The starting design is an antibody Fv that has no reliably predicted pose on its target, the cold shock-like protein CspA of Vibrio cholerae serotype O1. All structures and binding outcomes here are computed predictions, with nothing measured in an assay.

Target: MSQKMTGSVKWFNETKGFGFISQDNGGQDVFVHFKSIVSEGFKTLAEGQRVSFTVEQGKKGPQAAQVTAL

Starting design: VH: EVQLLESGGGLVQPGGSLRLSCAASGFTFSDYNMSWVRQAPGKGLEWVSSITYRGSTTYYADSVKGRFTISRDNSKNTLYLQMNSLRAEDTAVYYCAREDGDDDSYEAEMDVWGQGTTVTVSS VL: QAVLTQPASLSASPGASASLTCTLRSGLNVGEYSIYWYQQKPGSPPQYLLRYYSDSDKQQGSGVPSRFSGSKDASANAGILLISGLQSEDEADYYCMIIYRLREVFGGGTKLTVL

Here is the predicted structure of the unmutated complex.
Amino acid sequence: MSQKMTGSVKWFNETKGFGFISQDNGGQDVFVHFKSIVSEGFKTLAEGQRVSFTVEQGKKGPQAAQVTAL
Amino acid sequence: EVQLLESGGGLVQPGGSLRLSCAASGFTFSDYNMSWVRQAPGKGLEWVSSITYRGSTTYYADSVKGRFTISRDNSKNTLYLQMNSLRAEDTAVYYCAREDGDDDSYEAEMDVWGQGTTVTVSS
Amino acid sequence: QAVLTQPASLSASPGASASLTCTLRSGLNVGEYSIYWYQQKPGSPPQYLLRYYSDSDKQQGSGVPSRFSGSKDASANAGILLISGLQSEDEADYYCMIIYRLREVFGGGTKLTVL
Repeated sequence: MSQKMTGSVKWFNETKGFGFISQDNGGQDVFVHFKSIVSEGFKTLAEGQRVSFTVEQGKKGPQAAQVTAL
Repeated sequence: EVQLLESGGGLVQPGGSLRLSCAASGFTFSDYNMSWVRQAPGKGLEWVSSITYRGSTTYYADSVKGRFTISRDNSKNTLYLQMNSLRAEDTAVYYCAREDGDDDSYEAEMDVWGQGTTVTVSS
Repeated sequence: QAVLTQPASLSASPGASASLTCTLRSGLNVGEYSIYWYQQKPGSPPQYLLRYYSDSDKQQGSGVPSRFSGSKDASANAGILLISGLQSEDEADYYCMIIYRLREVFGGGTKLTVL
């Protein structure tokens, strides 16, 4: 089972469809693809938006999954 | 040889159901996001639904939300589209498409497409 | 109204160049979007051609000849697919795509006739 993590959107480019999340635990920034965002409940994808997520291993490396607004 | 092969299309009455399958081969299926894109006769492309590489997140076009369910079985290298409450406007060729390429960038390109399967909803 | 607008058809001569436009609706800025291009020949599925964001941020699809290239016309608010040295096999439908509100959105397509 993937462990739930928390963090904040570092930046997200809505027109290119990706960005990064800063993890609360001090780990590396985690890539987020727009398709991994559960859009219900989000008011913004700007810096500082609080999120919950899991980290999964993809072809291009680790990335966030099930990204939901906190 | 990277390949996607759709199946499960056919003729169905309005209100009916169909389940489409897309068999993947020649690549590590569980590393890729997948999409369904449809094309009505004589019309352009319409994105229908997408699912992330592990199946954890799904997206739907407004026109199919609540009626269609995308899913995948990574152990069988197969993508599915369950279509319920079908309408005449759902008549189309349905393509499955693999997203992300060999490029190191995180992009949305649909770099591999299947041959399509035809769904006809007769009114 | 439509997010992306493409002309329904375009004709050009073999050996010439064709510029296919993908115009974003008022209120969107083409400079901010990656523009994805697909080719579809009759009876066949679409094939990915290329993505263009900027000259330093673009991608050619696998096996796609270099005579296909992308650009943008900021004054027209449009993505451009340029096909130089037109060949008869370039006769096809061409679709642009962007990510809009977290979803893939296609243009209506342009039928290119090489004659």

Numbering runs sequentially along each chain. Binder residues are marked VH or VL, and all others belong to the target.

Problem: Is VL I99H predicted to make this binder stickier? The original CDR-L3 isoleucine has no dependable contacts.

Solution: No, less sticky in the model. The histidine variant also lacks a settled pose, so contacts cannot explain the drop. The start remains the running best.

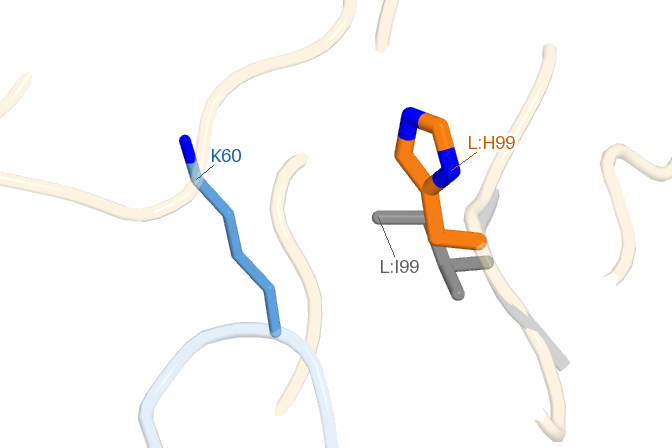
VL I99H near target Lys60, with the earlier binder overlaid on the new pose, the old side chain gray, the new orange and the target residue blue. The close-ups each come from a single predicted structure, whose polar contacts are dashed; the discussion ignores those that don't recur across predictions.

Problem: If the running best acquires VH T52Y, which way does predicted binding move? This CDR-H2 threonine has no established partner.

Solution: Downward, most likely. With the larger aromatic side chain the pose is still uncertain, as is the cause.

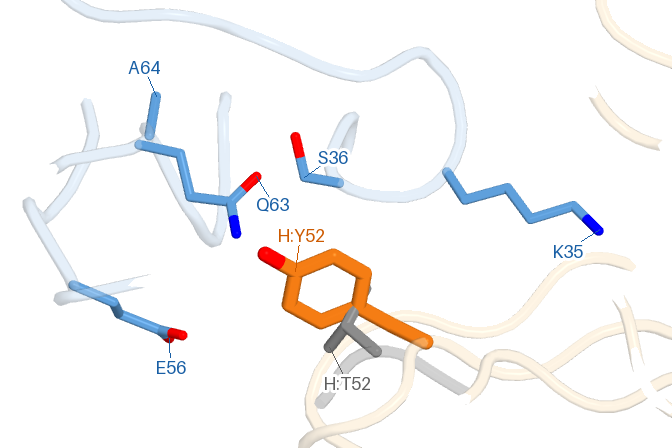
VH T52Y with target Lys35, Ser36, Glu56, Gln63 and Ala64.

Problem: What do VH D31R in CDR-H1 and VH R54E in CDR-H2 do to predicted affinity? Neither original residue can be placed against the target.

Solution: They lower it. The two opposite charge reversals yield no trustworthy pose, and their effects cannot be separated.

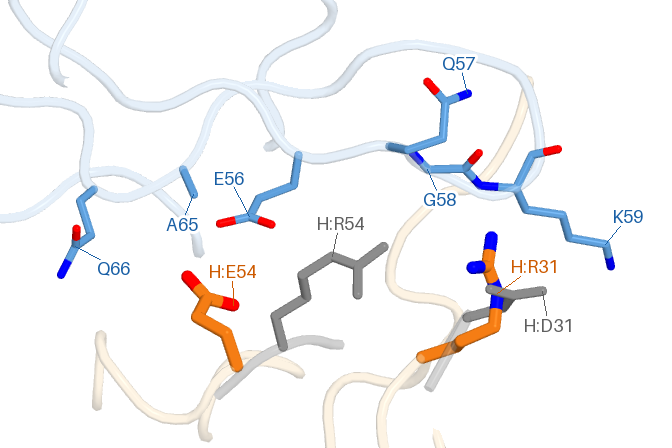
VH D31R and R54E with target Glu56, Gln57, Gly58, Lys59, Ala65 and Gln66.

Problem: Do VH Y53V in CDR-H2 and VH E99W in CDR-H3 make the modelled binder stickier? The old contacts are unknown.

Solution: No, it is predicted to be less sticky. One loop loses a ring and the other trades an acid for one, but no clear pose emerges to explain the result.

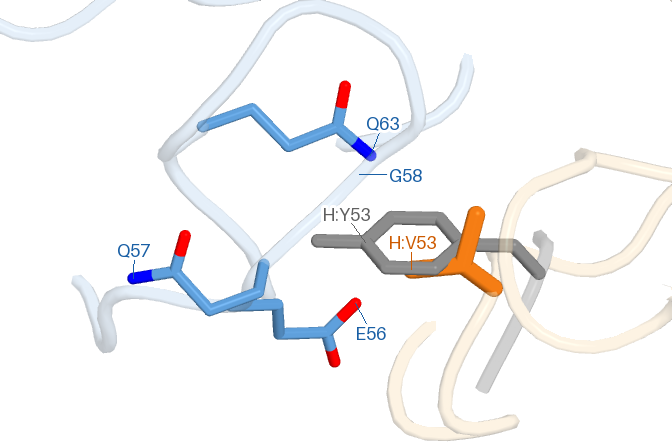
VH Y53V with target Glu56, Gln57, Gly58 and Gln63.

Problem: Suppose CDR-H3 acquires VH E99D and G101D, at positions without defined contacts. Where does predicted binding go?

Solution: Upward, most likely, and both changes are carried forward. A pose emerges in which VH Asp99 lies against Lys35 and forms a salt bridge with it, while VH Asp101 has no consistent partner. Added negative charge plausibly suits this lysine-rich face, though neither change earns the credit alone.

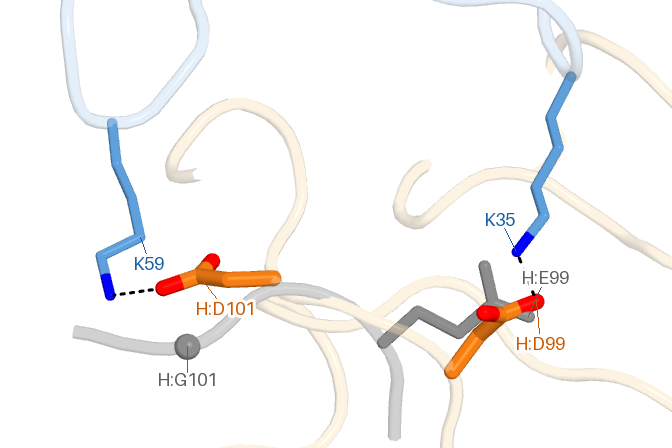
VH E99D and G101D with target Lys35 and Lys59.

Problem: What does VH S50K do to predicted affinity? This CDR-H2 serine makes no lasting target contact.

Solution: It lowers it sharply, and the pose becomes uncertain. A long, positive side chain may crowd or repel Lys35.

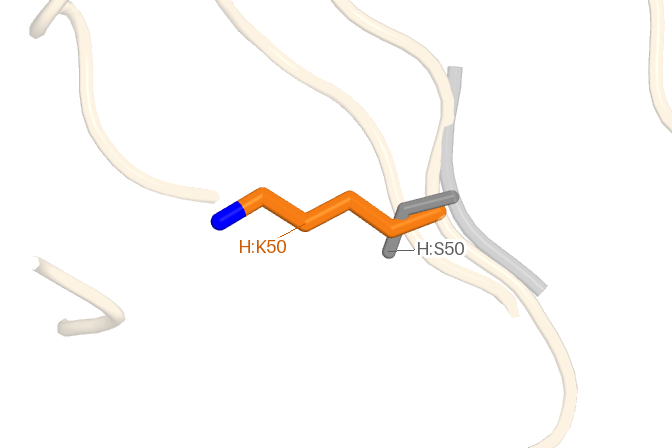
VH S50K, with the earlier binder overlaid on the new pose and no target residue drawn.

Problem: Should VH T57F with VL I99S make the binder stickier in the model? VH Thr57, in CDR-H2, touches Ser36 and hydrogen-bonds to the Gln66 backbone, while VL Ile99 rests on Phe34.

Solution: No, it is predicted to be far less sticky, with no dependable pose. Losing the hydrogen bond, the hydrophobic contact or both could be responsible.

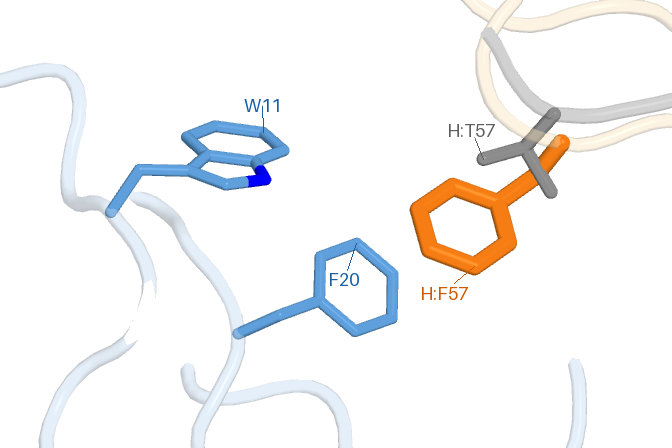
VH T57F with target Trp11 and Phe20, the earlier binder overlaid on the new pose.

Problem: Which way does predicted binding move with VL L102G? This CDR-L3 leucine nestles against Phe12, Ile37, Ser39 and Leu45.

Solution: Steeply downward, most likely, and the pose is no longer clear. Glycine has no side chain to cover this largely hydrophobic patch, which suggests that the leucine is an anchor.

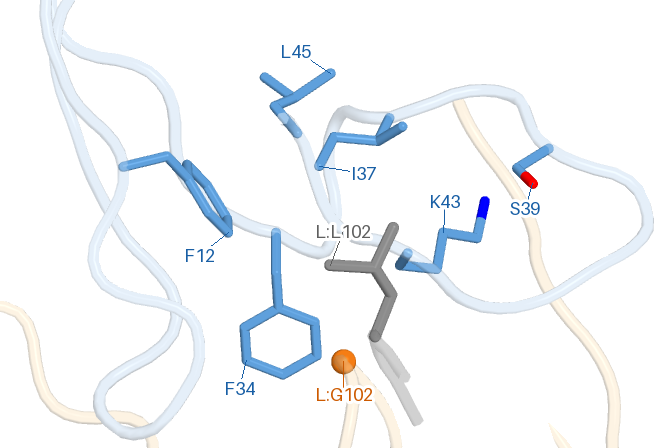
VL L102G with target Phe12, Phe34, Ile37, Ser39, Lys43 and Leu45.

Problem: What does VH T52N do to predicted affinity? The threonine now grazes Lys35 and Ser36.

Solution: It leaves it about unchanged, and the change is not kept. VH Asn52 hydrogen-bonds to Glu56, and VH Ser35 to Lys35, but salt bridges from VH Asp31 to Lys59 and VH Asp100 to Lys35 disappear. Gains and losses seem to cancel.

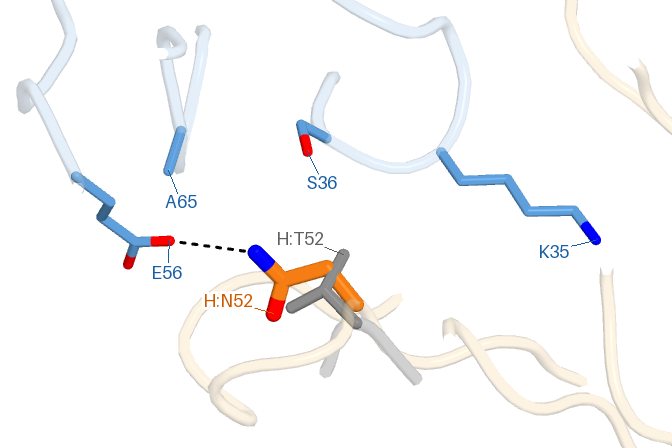
VH T52N with target Lys35, Ser36, Glu56 and Ala65.

Problem: Are VH Y59L and VL E104D expected to make the binder stickier? VH Tyr59, in CDR-H2, brushes Ile37 and Ser39. VL Glu104, in CDR-L3, touches Phe34 and forms a salt bridge with Lys35.

Solution: Yes, far stickier in the model, and both join the running best. VH Leu59 lies against Lys35, while VL Asp104 keeps the bridge but leaves Phe34. VH Ser35 and VH Ser50 also engage Lys35, although VH Asp100 loses its bridge there. The pair probably builds a better-fitting pocket for this lysine.

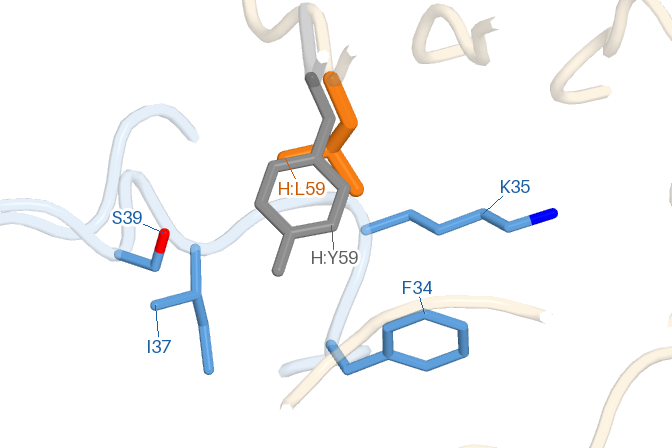
VH Y59L with target Phe34, Lys35, Ile37 and Ser39.

Problem: If the running best acquires VL D57Y, where does predicted binding go? This CDR-L2 aspartate forms a salt bridge with Lys16.

Solution: Far downward, most likely. Tyrosine still touches Lys16 but cannot pair with its charge, and VH Asp101 loses a bridge to Lys59. Simple contact appears a poor substitute for charge pairing here.

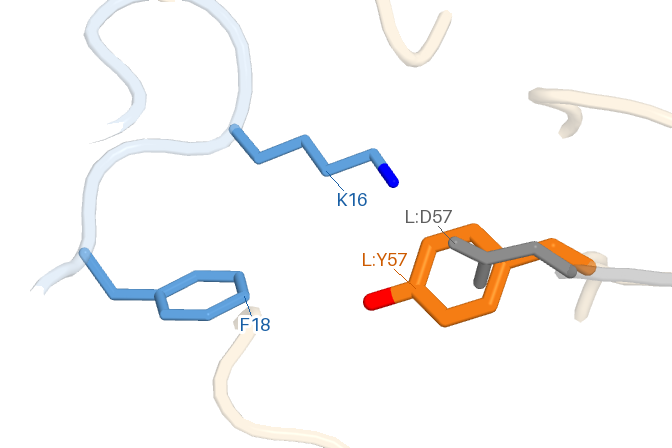
VL D57Y with target Lys16 and Phe18.

Problem: What do VH R54E and D99E do to predicted affinity? VH Arg54 touches Glu56 and hydrogen-bonds to the Gln57 backbone, while VH Asp99 pairs with Lys35.

Solution: They leave it roughly unchanged, so the running best stands. VH Glu54 only skims Glu56, while VH Glu99 keeps the salt bridge and presses against Lys35. Either acid seems workable at VH 99, though the two changes could offset each other.

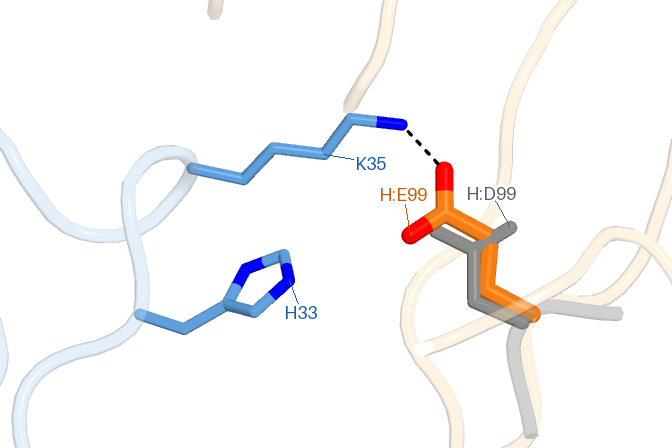
VH D99E with target His33 and Lys35.

Problem: Do VH M110D and VL Y33H make the modelled binder stickier? The CDR-H3 methionine has no regular target contact, and the CDR-L1 tyrosine rests on Thr15.

Solution: No, it is predicted to be much less sticky. VL His33 still meets Thr15 and VH Asp110 finds no steady partner, so local contacts explain little. VH Tyr53 loses contact with Gln57 and Gly58, perhaps through an indirect shift of the loops.

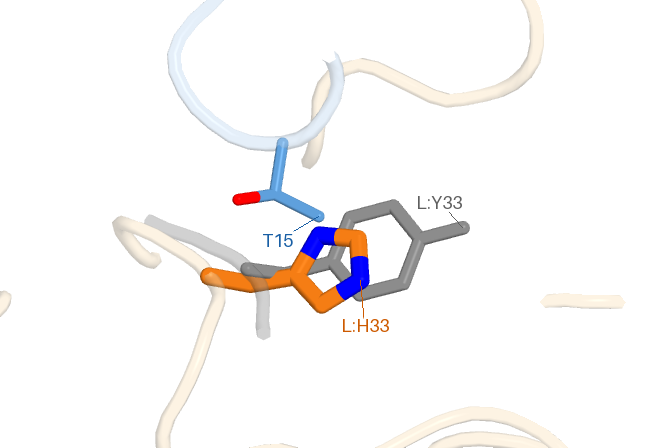
VL Y33H with target Thr15.

Problem: Which way does predicted binding move with VH D31T and VL D104E? VH Asp31 touches Lys59, and VL Asp104 bridges to Lys35.

Solution: Downward, most likely. VH Thr31 lets go of Lys59, while VL Glu104 keeps the bridge and regains Phe34. The cost could come from losing an acid near Lys59 or from lengthening one beside Lys35.

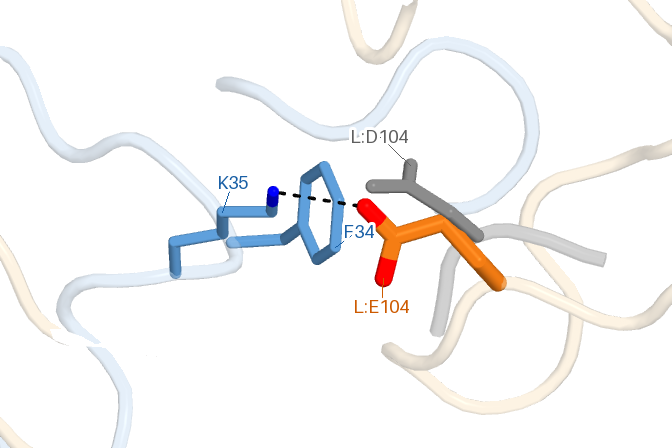
VL D104E with target Phe34 and Lys35.

Problem: What do VH L59Y and VL I99F do to predicted affinity? The leucine contacts Lys35, and the isoleucine contacts Gly17 and Phe34.

Solution: They lower it greatly, leaving no reliable pose. The rings may be too bulky for these sites. An earlier design held a pose with VH Tyr59, which casts suspicion on VL Phe99 without isolating it.

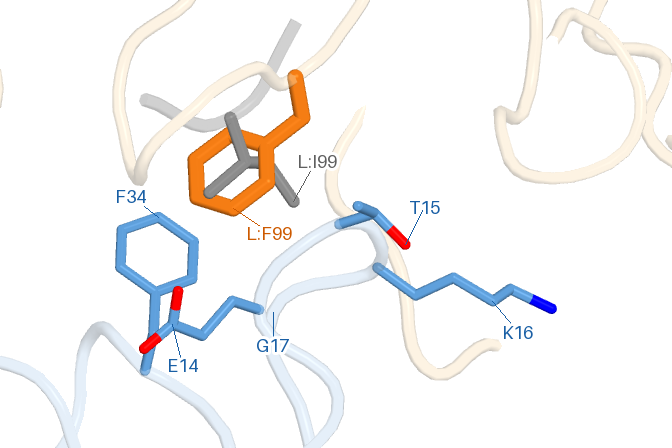
VL I99F with target Glu14, Thr15, Lys16, Gly17 and Phe34.

Problem: Is VH T57D predicted to make the binder stickier? The threonine sits against Ser36 and hydrogen-bonds to the Gln66 backbone.

Solution: Yes, much stickier in the model, and the change is kept. VH Asp57 preserves both contacts, lies against Gln66 and adds a hydrogen bond to its side chain. A compact carboxylate probably suits this spot because it can accept hydrogen bonds from both parts of the glutamine.

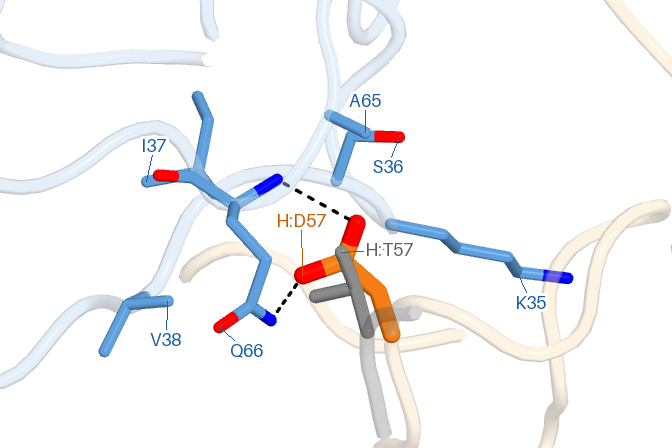
VH T57D with target Lys35, Ser36, Ile37, Val38, Ala65 and Gln66.

Problem: Suppose the running best acquires VH Y53H. Where does predicted binding go? The tyrosine covers Gln57 and Gly58 and hydrogen-bonds to the Gly58 backbone.

Solution: Probably nowhere, and the tyrosine stays. Histidine touches Gly58 and Gln63 and hydrogen-bonds to Gln63 and the Gln57 backbone. One polar ring apparently stands in for the other.

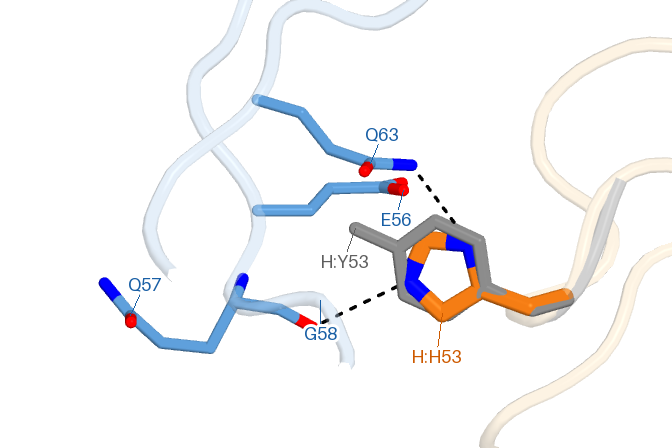
VH Y53H with target Glu56, Gln57, Gly58 and Gln63.

Problem: What do VH Y32W and S105D do to predicted affinity? The CDR-H1 tyrosine just reaches Lys59, and the CDR-H3 serine hydrogen-bonds to Lys60 through its own backbone.

Solution: They lower it substantially. VH Trp32 has no stable contact, and VH Asp105 meets Phe31 instead of Lys60. Hydrogen bonds from VH Ser50 to Lys35 and VH Tyr53 to Gly58 also vanish. A charge against a nonpolar ring may be costly, as may the tryptophan's bulk.

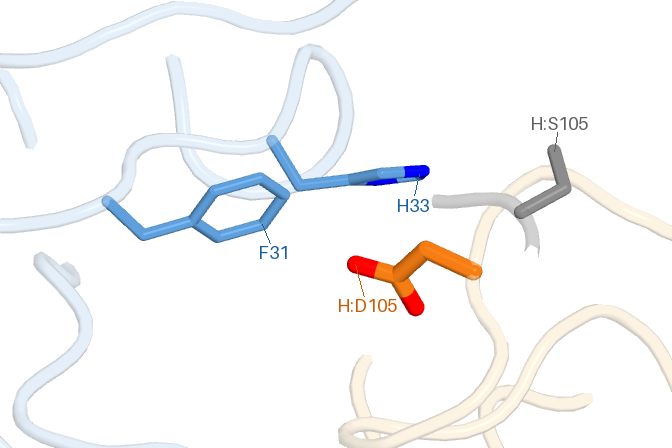
VH S105D with target Phe31 and His33, the earlier binder overlaid on the new pose.

Problem: Do VH D101W and VL Y33R make the modelled binder stickier? VH Asp101 forms a salt bridge with Lys59, and its backbone hydrogen-bonds to Lys60. VL Tyr33 touches Thr15.

Solution: No, it is predicted to be less sticky. VH Trp101 spreads over Phe31, His33, Lys60 and Gln63, and VL Arg33 retains Thr15. The broader contact may not repay the lost salt bridge, and arginine adds positive charge facing a lysine-rich surface.

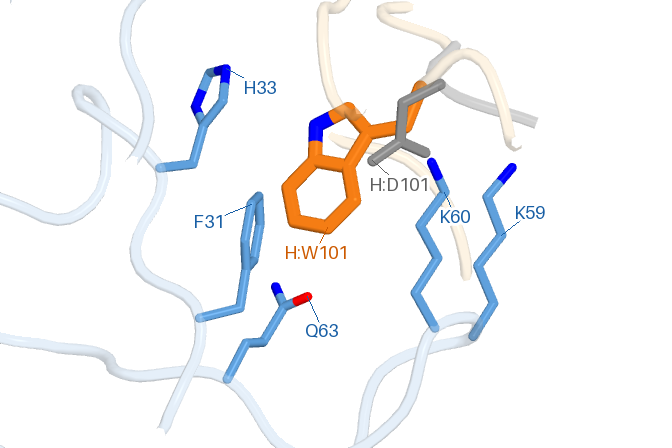
VH D101W with target Phe31, His33, Lys59, Lys60 and Gln63.

The best design overall carries VH T57D, Y59L, E99D and G101D together with VL E104D. It has a confidently modelled interface and is predicted to bind far better than the start.

Final design: VH: EVQLLESGGGLVQPGGSLRLSCAASGFTFSDYNMSWVRQAPGKGLEWVSSITYRGSDTLYADSVKGRFTISRDNSKNTLYLQMNSLRAEDTAVYYCARDDDDDDSYEAEMDVWGQGTTVTVSS VL: QAVLTQPASLSASPGASASLTCTLRSGLNVGEYSIYWYQQKPGSPPQYLLRYYSDSDKQQGSGVPSRFSGSKDASANAGILLISGLQSEDEADYYCMIIYRLRDVFGGGTKLTVL

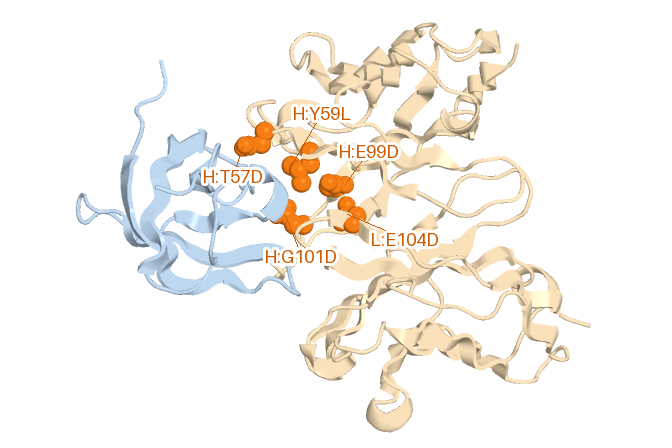
The final complex, with the target pale blue, the binder pale orange and side chains that differ from the start as orange spheres.

The predictions favor a binder that meets this target's lysines with acids. Lys35 is central, held by VH Asp99 and VL Asp104, with hydrogen bonds from VH Ser35 and VH Ser50 and a nonpolar wall from VH Leu59. Lys59 pairs with VH Asp100 and VH Asp101, and Lys16 with VL Asp57. At VH 57, an aspartate that hydrogen-bonds to Gln66 is strongly favored over threonine.

The target's exposed phenylalanines call for hydrophobic partners: VL Leu102 on Phe12, Phe34 and Leu45, VL Ile99 on Phe34, and the untested VH Tyr106 on Phe18, Phe20 and Phe31. There is some latitude for asparagine at VH 52 and histidine at VH 53.

The predictions argue against removing the VL Leu102 side chain, trading VL Asp57 for tyrosine or placing lysine at VH 50. Every variant that replaces VL Ile99 also fares worse. With less certainty, because the changes come in pairs, they discourage acids at VH 105 and VH 110, so negative charge seems most useful where a lysine or another hydrogen-bond donor can meet it.